Interface mutations in a nanobody designed against a NIPSNAP family protein

The nanobody covered a surface of helices and strands on its target, a NIPSNAP family containing protein from Pseudomonadota. One part of this surface was an alanine-rich helical patch, and another carried a cluster of arginines. All structures were computed, and each mutation's effect on binding was estimated from the modelled interface rather than measured.

Target sequence: MILEERRYTLVPGGISQYIAQYGALGRESQERHLGKMVGCFQSEVGELNQLIFLWRYESMADRETRRAALMADARFAEFRKSVRALLVQQKNCILNAVVFPEATP

Starting nanobody: QVQLVESGGGMVQPGGSLRLSCAASGFTVTDYYMSWVRRAPGKGPEWVSVISQGRGVTLYADSVKGRFTISRDNAKNTLYLQMNSLKPEDTALYYCAREDDDEVVSDYWGQGTQVTVSS

Structure prediction before any mutation:
């Protein structure tokens, strides 16, 4: 089980427009291929104009297969074209779950 | 300068085969998602096949599974689509496309090569 953080830096004022376009054009197709989104967050304090999406996959191989299907989806391609001008930078981070040891054997 | 040049199209009888080529310049094909997309007369674009960056996971539209094979030759920086058992419904203008996991990076398309399947 892995978690991917996809962090986007948007142009000033771009987050609301990105969210609107995502809801209208992108979310259905992306969730159809990747599964239910873990969460979506925007910056409140700290580095401004950040939009963060969280996705869960079974493995890196699972991610590769599901994202290949997503990138072949014409509706998602339409979404990406509609928002590309709003994006300044993208940073991805792949995370493993931490399993805390039990206190009592 | 990013360029994608498709070739290998033509007229073929049903049941025949064609191999399409997409010569890429200005980038390395293994660094991107590479796709074949077709546009039949009077229809919108239809994704045919994709090969992922890196290891090269391949996916196909249901309508072409078992008949078409996407591949690449990294030494020649070229994408291929081997099309076997062609049907009249495969008649279309075929494009190759470059896409990236980084959404900031623009998509690129070639000019297309015509495939016509008729008796």

Residues were numbered sequentially along each chain, not by an antibody scheme. All mutations were in the binder, and each mutant was made from and compared with the running best, initially the starting nanobody.

Mutant 1 combined Y33->K in CDR1 with E99->L and D101->S in CDR3. Y33 had rested against target R67, A68 and M71, E99 had paired with target R80, and D101 had formed salt bridges with target R6, R63 and R67. The set was predicted to be deleterious, and the binder could not be placed reliably. Removing acidic groups from a basic surface was a plausible cause, though no mutation was isolated.

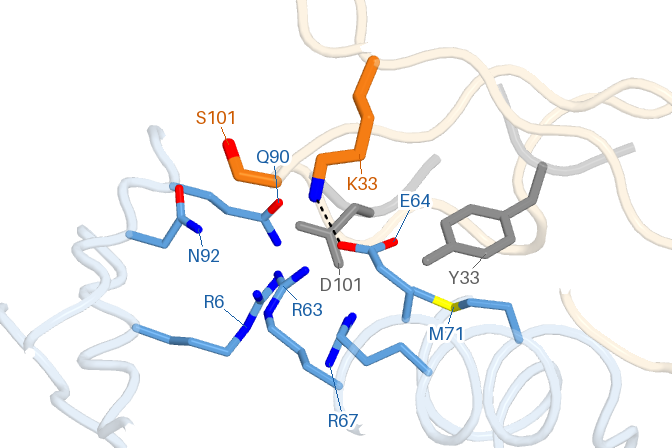
D101->S and Y33->K near target R6, R63, E64 and R67, with old side chains gray, new ones orange and target residues blue. Dashes in these pictures mark polar contacts in a single prediction; the text counts only contacts that most of the models share.

Mutant 2 carried D102->N and D107->Q in CDR3, where D102 had lain against target Q90 and D107 had formed salt bridges with target R80 and R84. Predicted affinity fell, and the binding mode became uncertain. Amides can hydrogen-bond but carry no charge, so attraction to the arginines probably weakened.

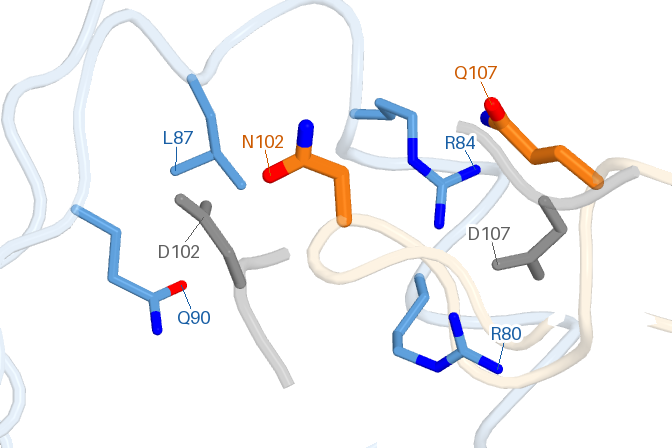
D102->N and D107->Q overlaid on the earlier pose, beside target R80, R84 and Q90.

Mutant 3 joined S52->Y in CDR2 to E99->V and D107->Y. S52 had hydrogen-bonded to target E64, both acids had paired with target R80, and D107 had also reached target R84. It came out behind in the prediction, without a dependable pose. Added bulk or lost charge could have been responsible.

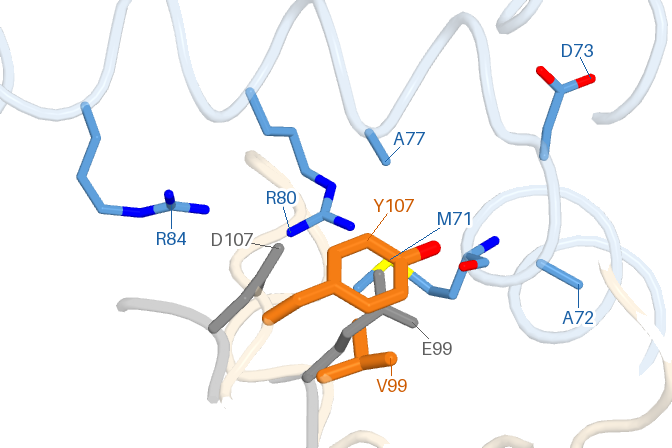
D107->Y and E99->V overlaid on the earlier pose, near target M71, R80 and R84.

Mutant 4 introduced R55->S and V57->R in CDR2 and V104->L in CDR3. R55 had grazed target E64, V57 had leaned on it, and V104 had contacted target L87 and Q89. The result was a predicted loss. The model was too uncertain to assign contacts, although larger side chains may have fitted the valine sites poorly.

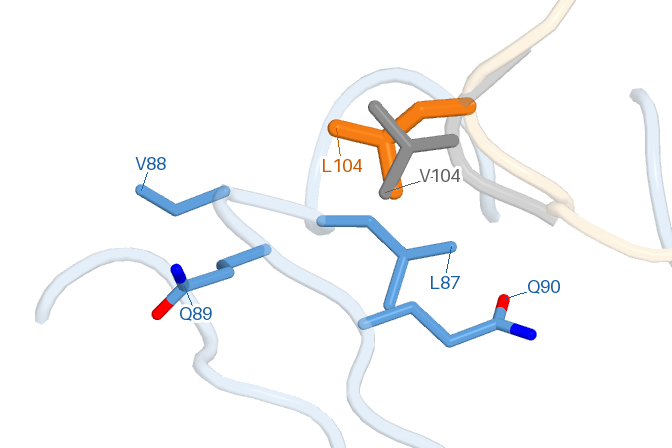
V104->L beside target L87, V88, Q89 and Q90.

Mutant 5 paired Q53->P in CDR2 with D100->S in CDR3. The old residues had only brushed target E64 and M71, respectively. A large predicted gain made this the running best. The new residues remained just as peripheral. Binder E99 gained contact with target M71, while binder V50 lost target A72 and binder E103 lost salt bridges to target R67 and R80. These contacts did not explain the gain, which may have reflected more favorable loop conformations.

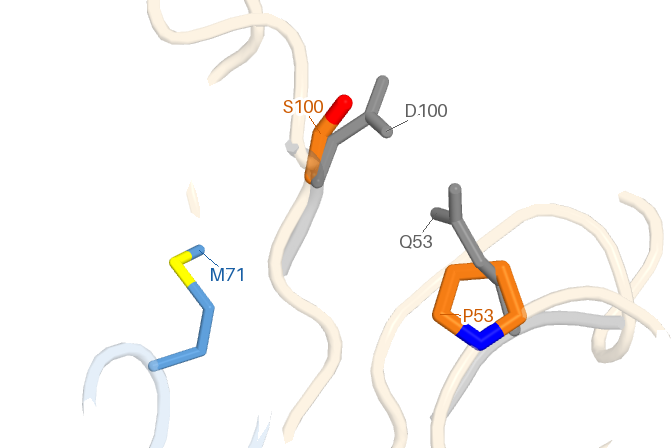
Q53->P and D100->S, shown with target M71.

Mutant 6 comprised P53->R, R55->F and D102->S. P53 had been at the fringe of target E64, R55 had no stable partner, and D102 had touched target Q90. Predicted affinity fell sharply, and no reliable complex emerged. If the proline had been shaping CDR2, its removal could have contributed.

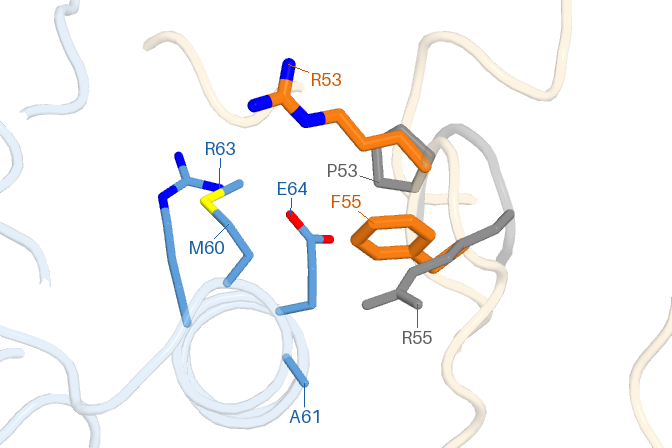
R55->F and P53->R near target M60, A61, R63 and E64.

Mutant 7 altered CDR3 with E99->Y, V105->E and S106->D. E99 had contacted target M71 and paired with target R80, while V105 had made a backbone hydrogen bond to target R84, which S106 scarcely reached. The combination was predicted to be beneficial and was carried forward. D106 now lay against R84 and formed a salt bridge with it, E105 kept the backbone bond, and Y99 retained only M71. The new charge pair was a plausible contributor, but was not tested alone.

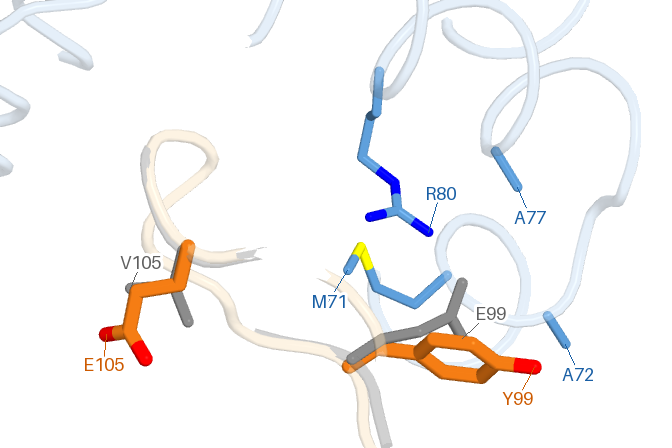
E99->Y and V105->E, shown with target M71, A72, A77 and R80.

Mutant 8 carried Y33->K, R55->H and V57->N. Y33 had covered target R67, A68 and M71, R55 had by now paired with target E64, and V57 had touched target E64 and T65. It came out far behind in the prediction, and the pose shifted. K33 formed a salt bridge with E64 but sat near the like charge of target R63, while H55 and N57 found no stable partners. The new ion pair apparently could not make up for lost packing along the helix.

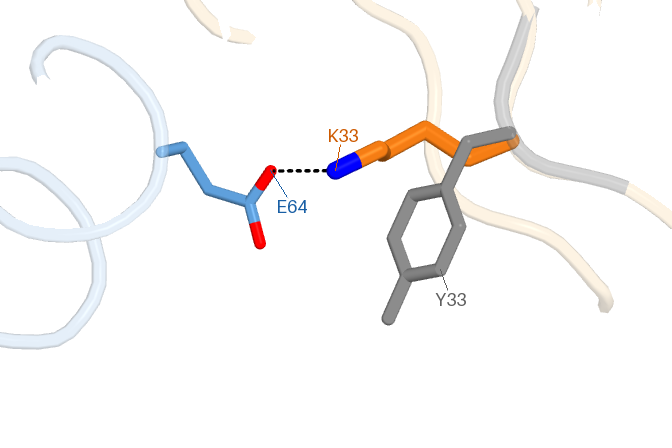
Y33->K beside target E64, with the earlier binder overlaid on the new pose.

Mutant 9 combined E103->I and V104->D. E103 had formed a salt bridge with target R6 and hydrogen bonds with target Y8 and Y18, and V104 had rested on target L87 and Q89. A large predicted loss followed. I103 kept its backbone bonds and contacted target R80 and L87, but lost those polar side-chain interactions. D104 hydrogen-bonded to target Q90 while lying against L87. Placing a charge beside that leucine may have been costly, although the two effects were not separated.

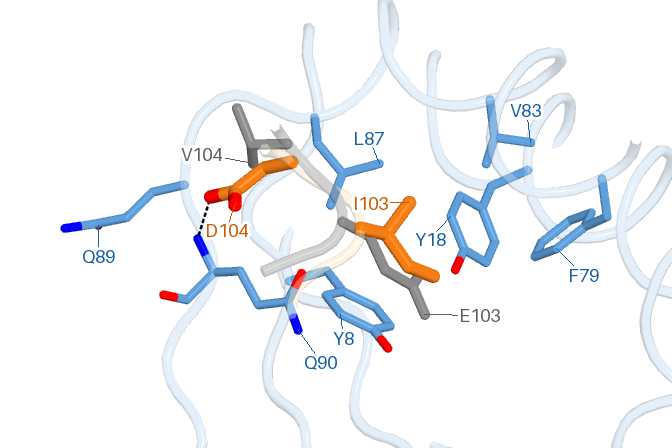
E103->I and V104->D among target Y8, Y18, L87, Q89 and Q90.

Mutant 10 contained only D101->T. Besides its salt bridges to target R6, R63 and R67, the aspartate had hydrogen-bonded to target N92 and, through the backbone, to target R6 and Q90. The mutation was predicted to be strongly deleterious and left the pose unresolved. A neutral, branched side chain presumably could not replace a carboxylate among the arginines, even though it removed a like charge near target E4.

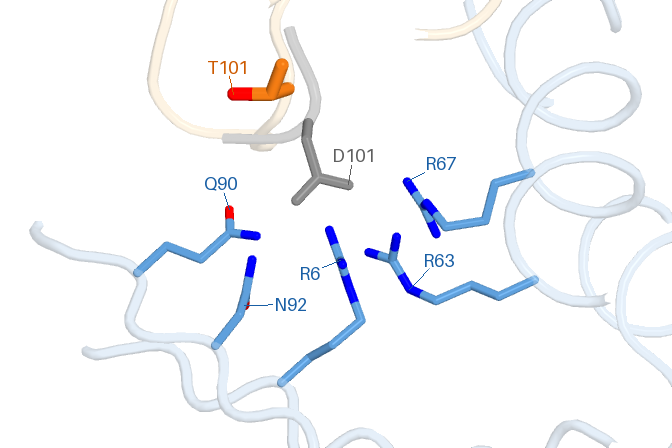
D101->T among target R6, R63, R67, Q90 and N92.

Mutant 11 contained only Y99->Q, replacing a ring that had leaned on target M71. Predicted affinity rose, and this became the running best. Q99 preserved the contact and added a hydrogen bond to the M71 backbone, while binder framework residue W47 gained contact with target A74 and A77. The slimmer amide probably supplied a well-placed polar group and let the framework settle against the helical patch.

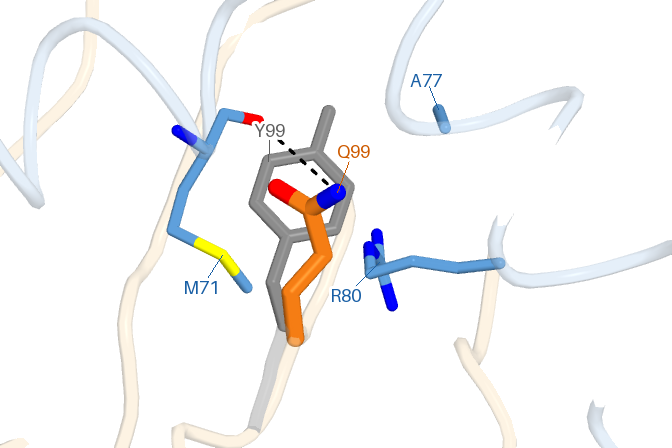
Y99->Q beside target M71, A77 and R80.

Mutant 12 paired V57->A with V104->L. V57 had touched target E64, and V104 had lain along target L87, V88 and Q89. It came out behind in the prediction. Both new residues kept those partners and A57 added a backbone hydrogen bond to E64, but binder W47 lost target A74 and A77, and binder V50 lost target A72. Looser packing on the alanines may have outweighed the additions.

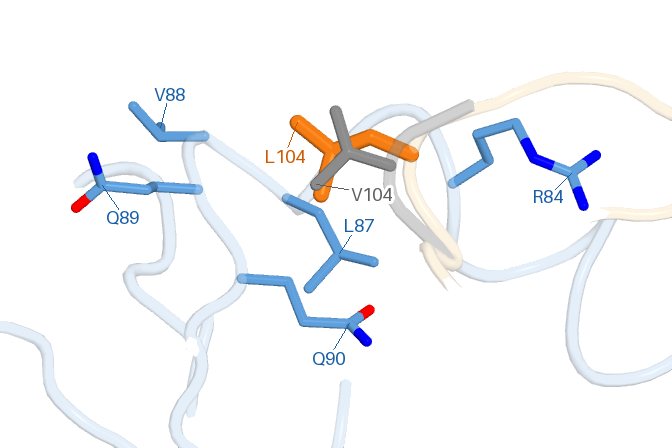
V104->L near target R84, L87, V88 and Q89.

Mutant 13 introduced S100->L and D101->S. S100 had only skimmed target M71, whereas D101 had engaged target R6, R63 and R67. Predicted affinity dropped steeply, with no trustworthy placement of the binder. Given the earlier threonine result, loss of the carboxylate was the likelier cause.

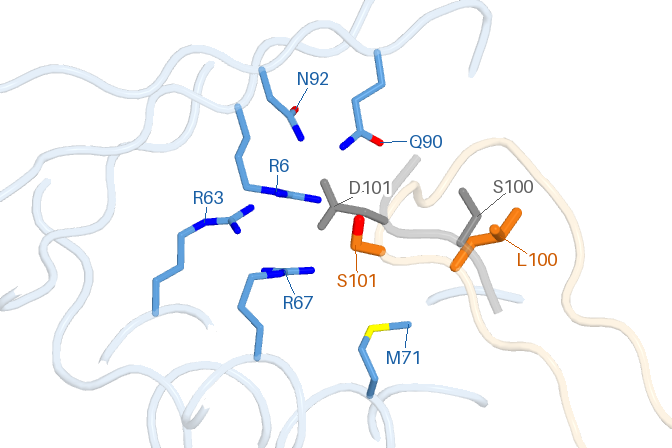
D101->S and S100->L, shown with target R6, R63, R67 and M71.

Mutant 14 combined L59->Y in CDR2 with D102->L and E103->L. L59 had contacted target A68 and A69, D102 had touched target Q90, and E103 had bonded to target R6 and Y8. The set was predicted to be neutral and was not kept. Y59 extended to target A72, L102 stayed on Q90, and L103 lay against target Y8 and R80 without the R6 salt bridge. Charge at 102 and 103 thus seemed dispensable here, although added packing may have masked a cost.

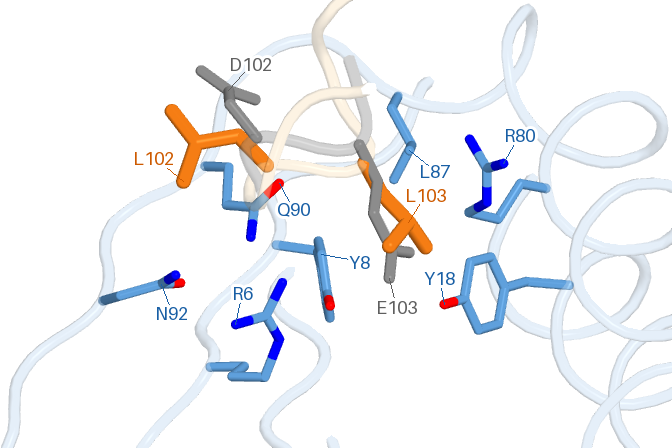
E103->L and D102->L among target R6, Y8, R80 and Q90.

Mutant 15 carried D107->G alone, at a residue that had formed salt bridges with target R80 and R84. The predicted loss was large. G107 hardly reached R84, and new hydrogen bonds from binder Q99 and S100 to R80 did not compensate. Binder W47 also lost target A74 and A77. The aspartate had probably secured this end of CDR3, and glycine may have added unhelpful flexibility.

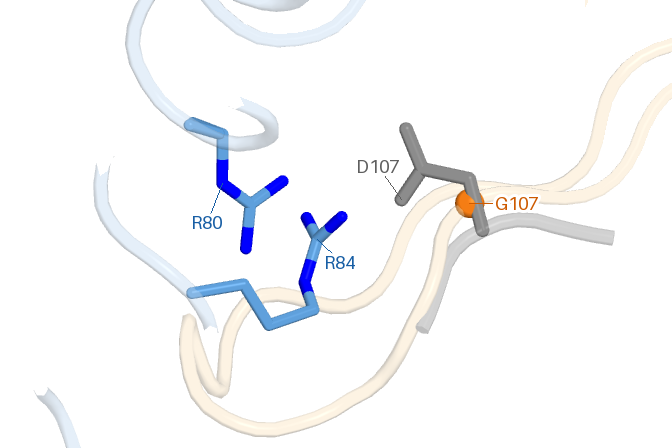
D107->G beside target R80 and R84.

Mutant 16 paired Y33->F with E103->D. Y33 had covered target R67, A68 and M71, and E103 had bonded to target R6 and Y8. It came out about level in the prediction, leaving the running best unchanged. F33 kept the same packing, while D103 kept those bonds and added a salt bridge to target R80. This suggested that the ring at 33 mattered more than its hydroxyl, and that 103 tolerated a shorter acid.

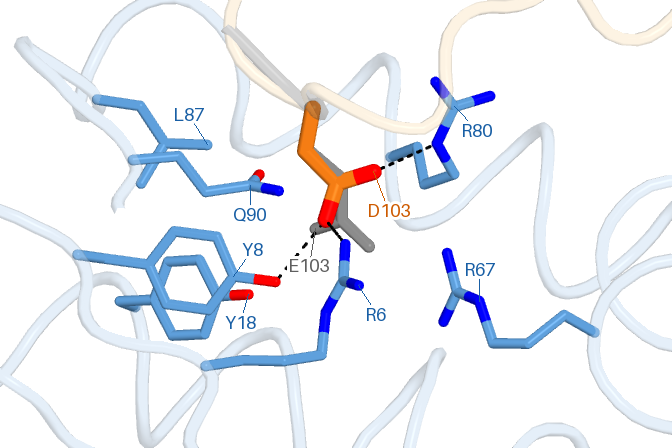
E103->D among target R6, Y8, R67 and R80.

Mutant 17 comprised Y33->V, S52->F and D101->E. Y33 had rested on the target helix around A68, S52 had hydrogen-bonded to target E64, and D101 had occupied the target's arginine cluster. The combination was predicted to be strongly deleterious, and its pose was uncertain. Keeping the charge at 101 was not enough: the longer acid, the missing ring at 33 or the bulk at 52 could each have disturbed the fit.

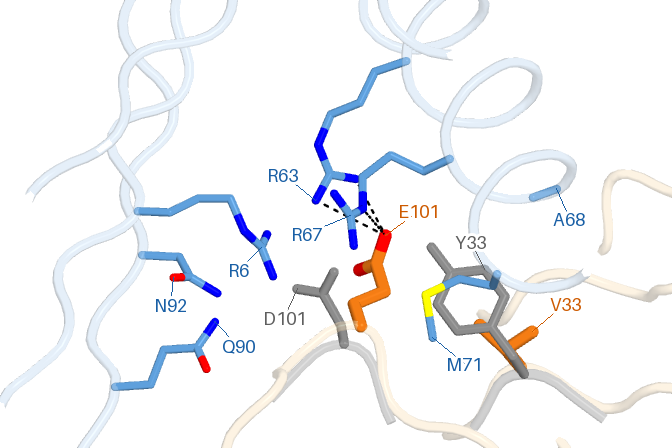
D101->E and Y33->V near target R6, R63, R67, A68 and M71.

The best design overall was mutant 11, which differed from the start by Q53->P, E99->Q, D100->S, V105->E and S106->D. It came out far ahead of the start in the prediction, with a confidently modelled interface.

Final nanobody: QVQLVESGGGMVQPGGSLRLSCAASGFTVTDYYMSWVRRAPGKGPEWVSVISPGRGVTLYADSVKGRFTISRDNAKNTLYLQMNSLKPEDTALYYCARQSDDEVEDDYWGQGTQVTVSS

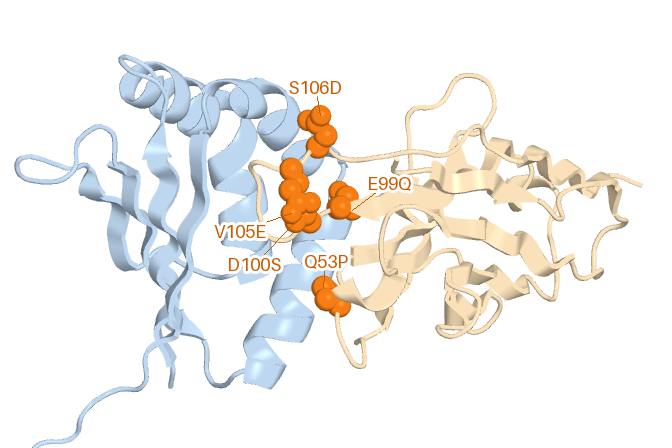
The whole final complex, with the target pale blue, the binder pale orange and side chains that differ from the start as orange spheres.

The predictions favored a binder that met the target's arginines with precisely placed CDR3 acids. The firmest evidence was for D101, facing target R6, R63 and R67, and D107, facing target R80 and R84. D106, also paired with R84, had support only in combination. Negative charge was not needed throughout the loop: binder positions 102 and 103 accepted leucine in one combination, and glutamine was preferred to tyrosine at 99, beside target M71.

On the helical patch, the favored designs presented an aromatic ring at binder position 33, hydrophobic W47, V50, V57 and L59, and a small polar S52 toward target E64. They also kept V104 against target L87 and Q89, and carried P53 and S100 together at the periphery. The predictions argued most clearly against removing the aspartate at 101 or 107. More tentatively, because these mutations always came with others, they disfavored losing the ring at 33, enlarging 52 and replacing the valine at 57 or 104.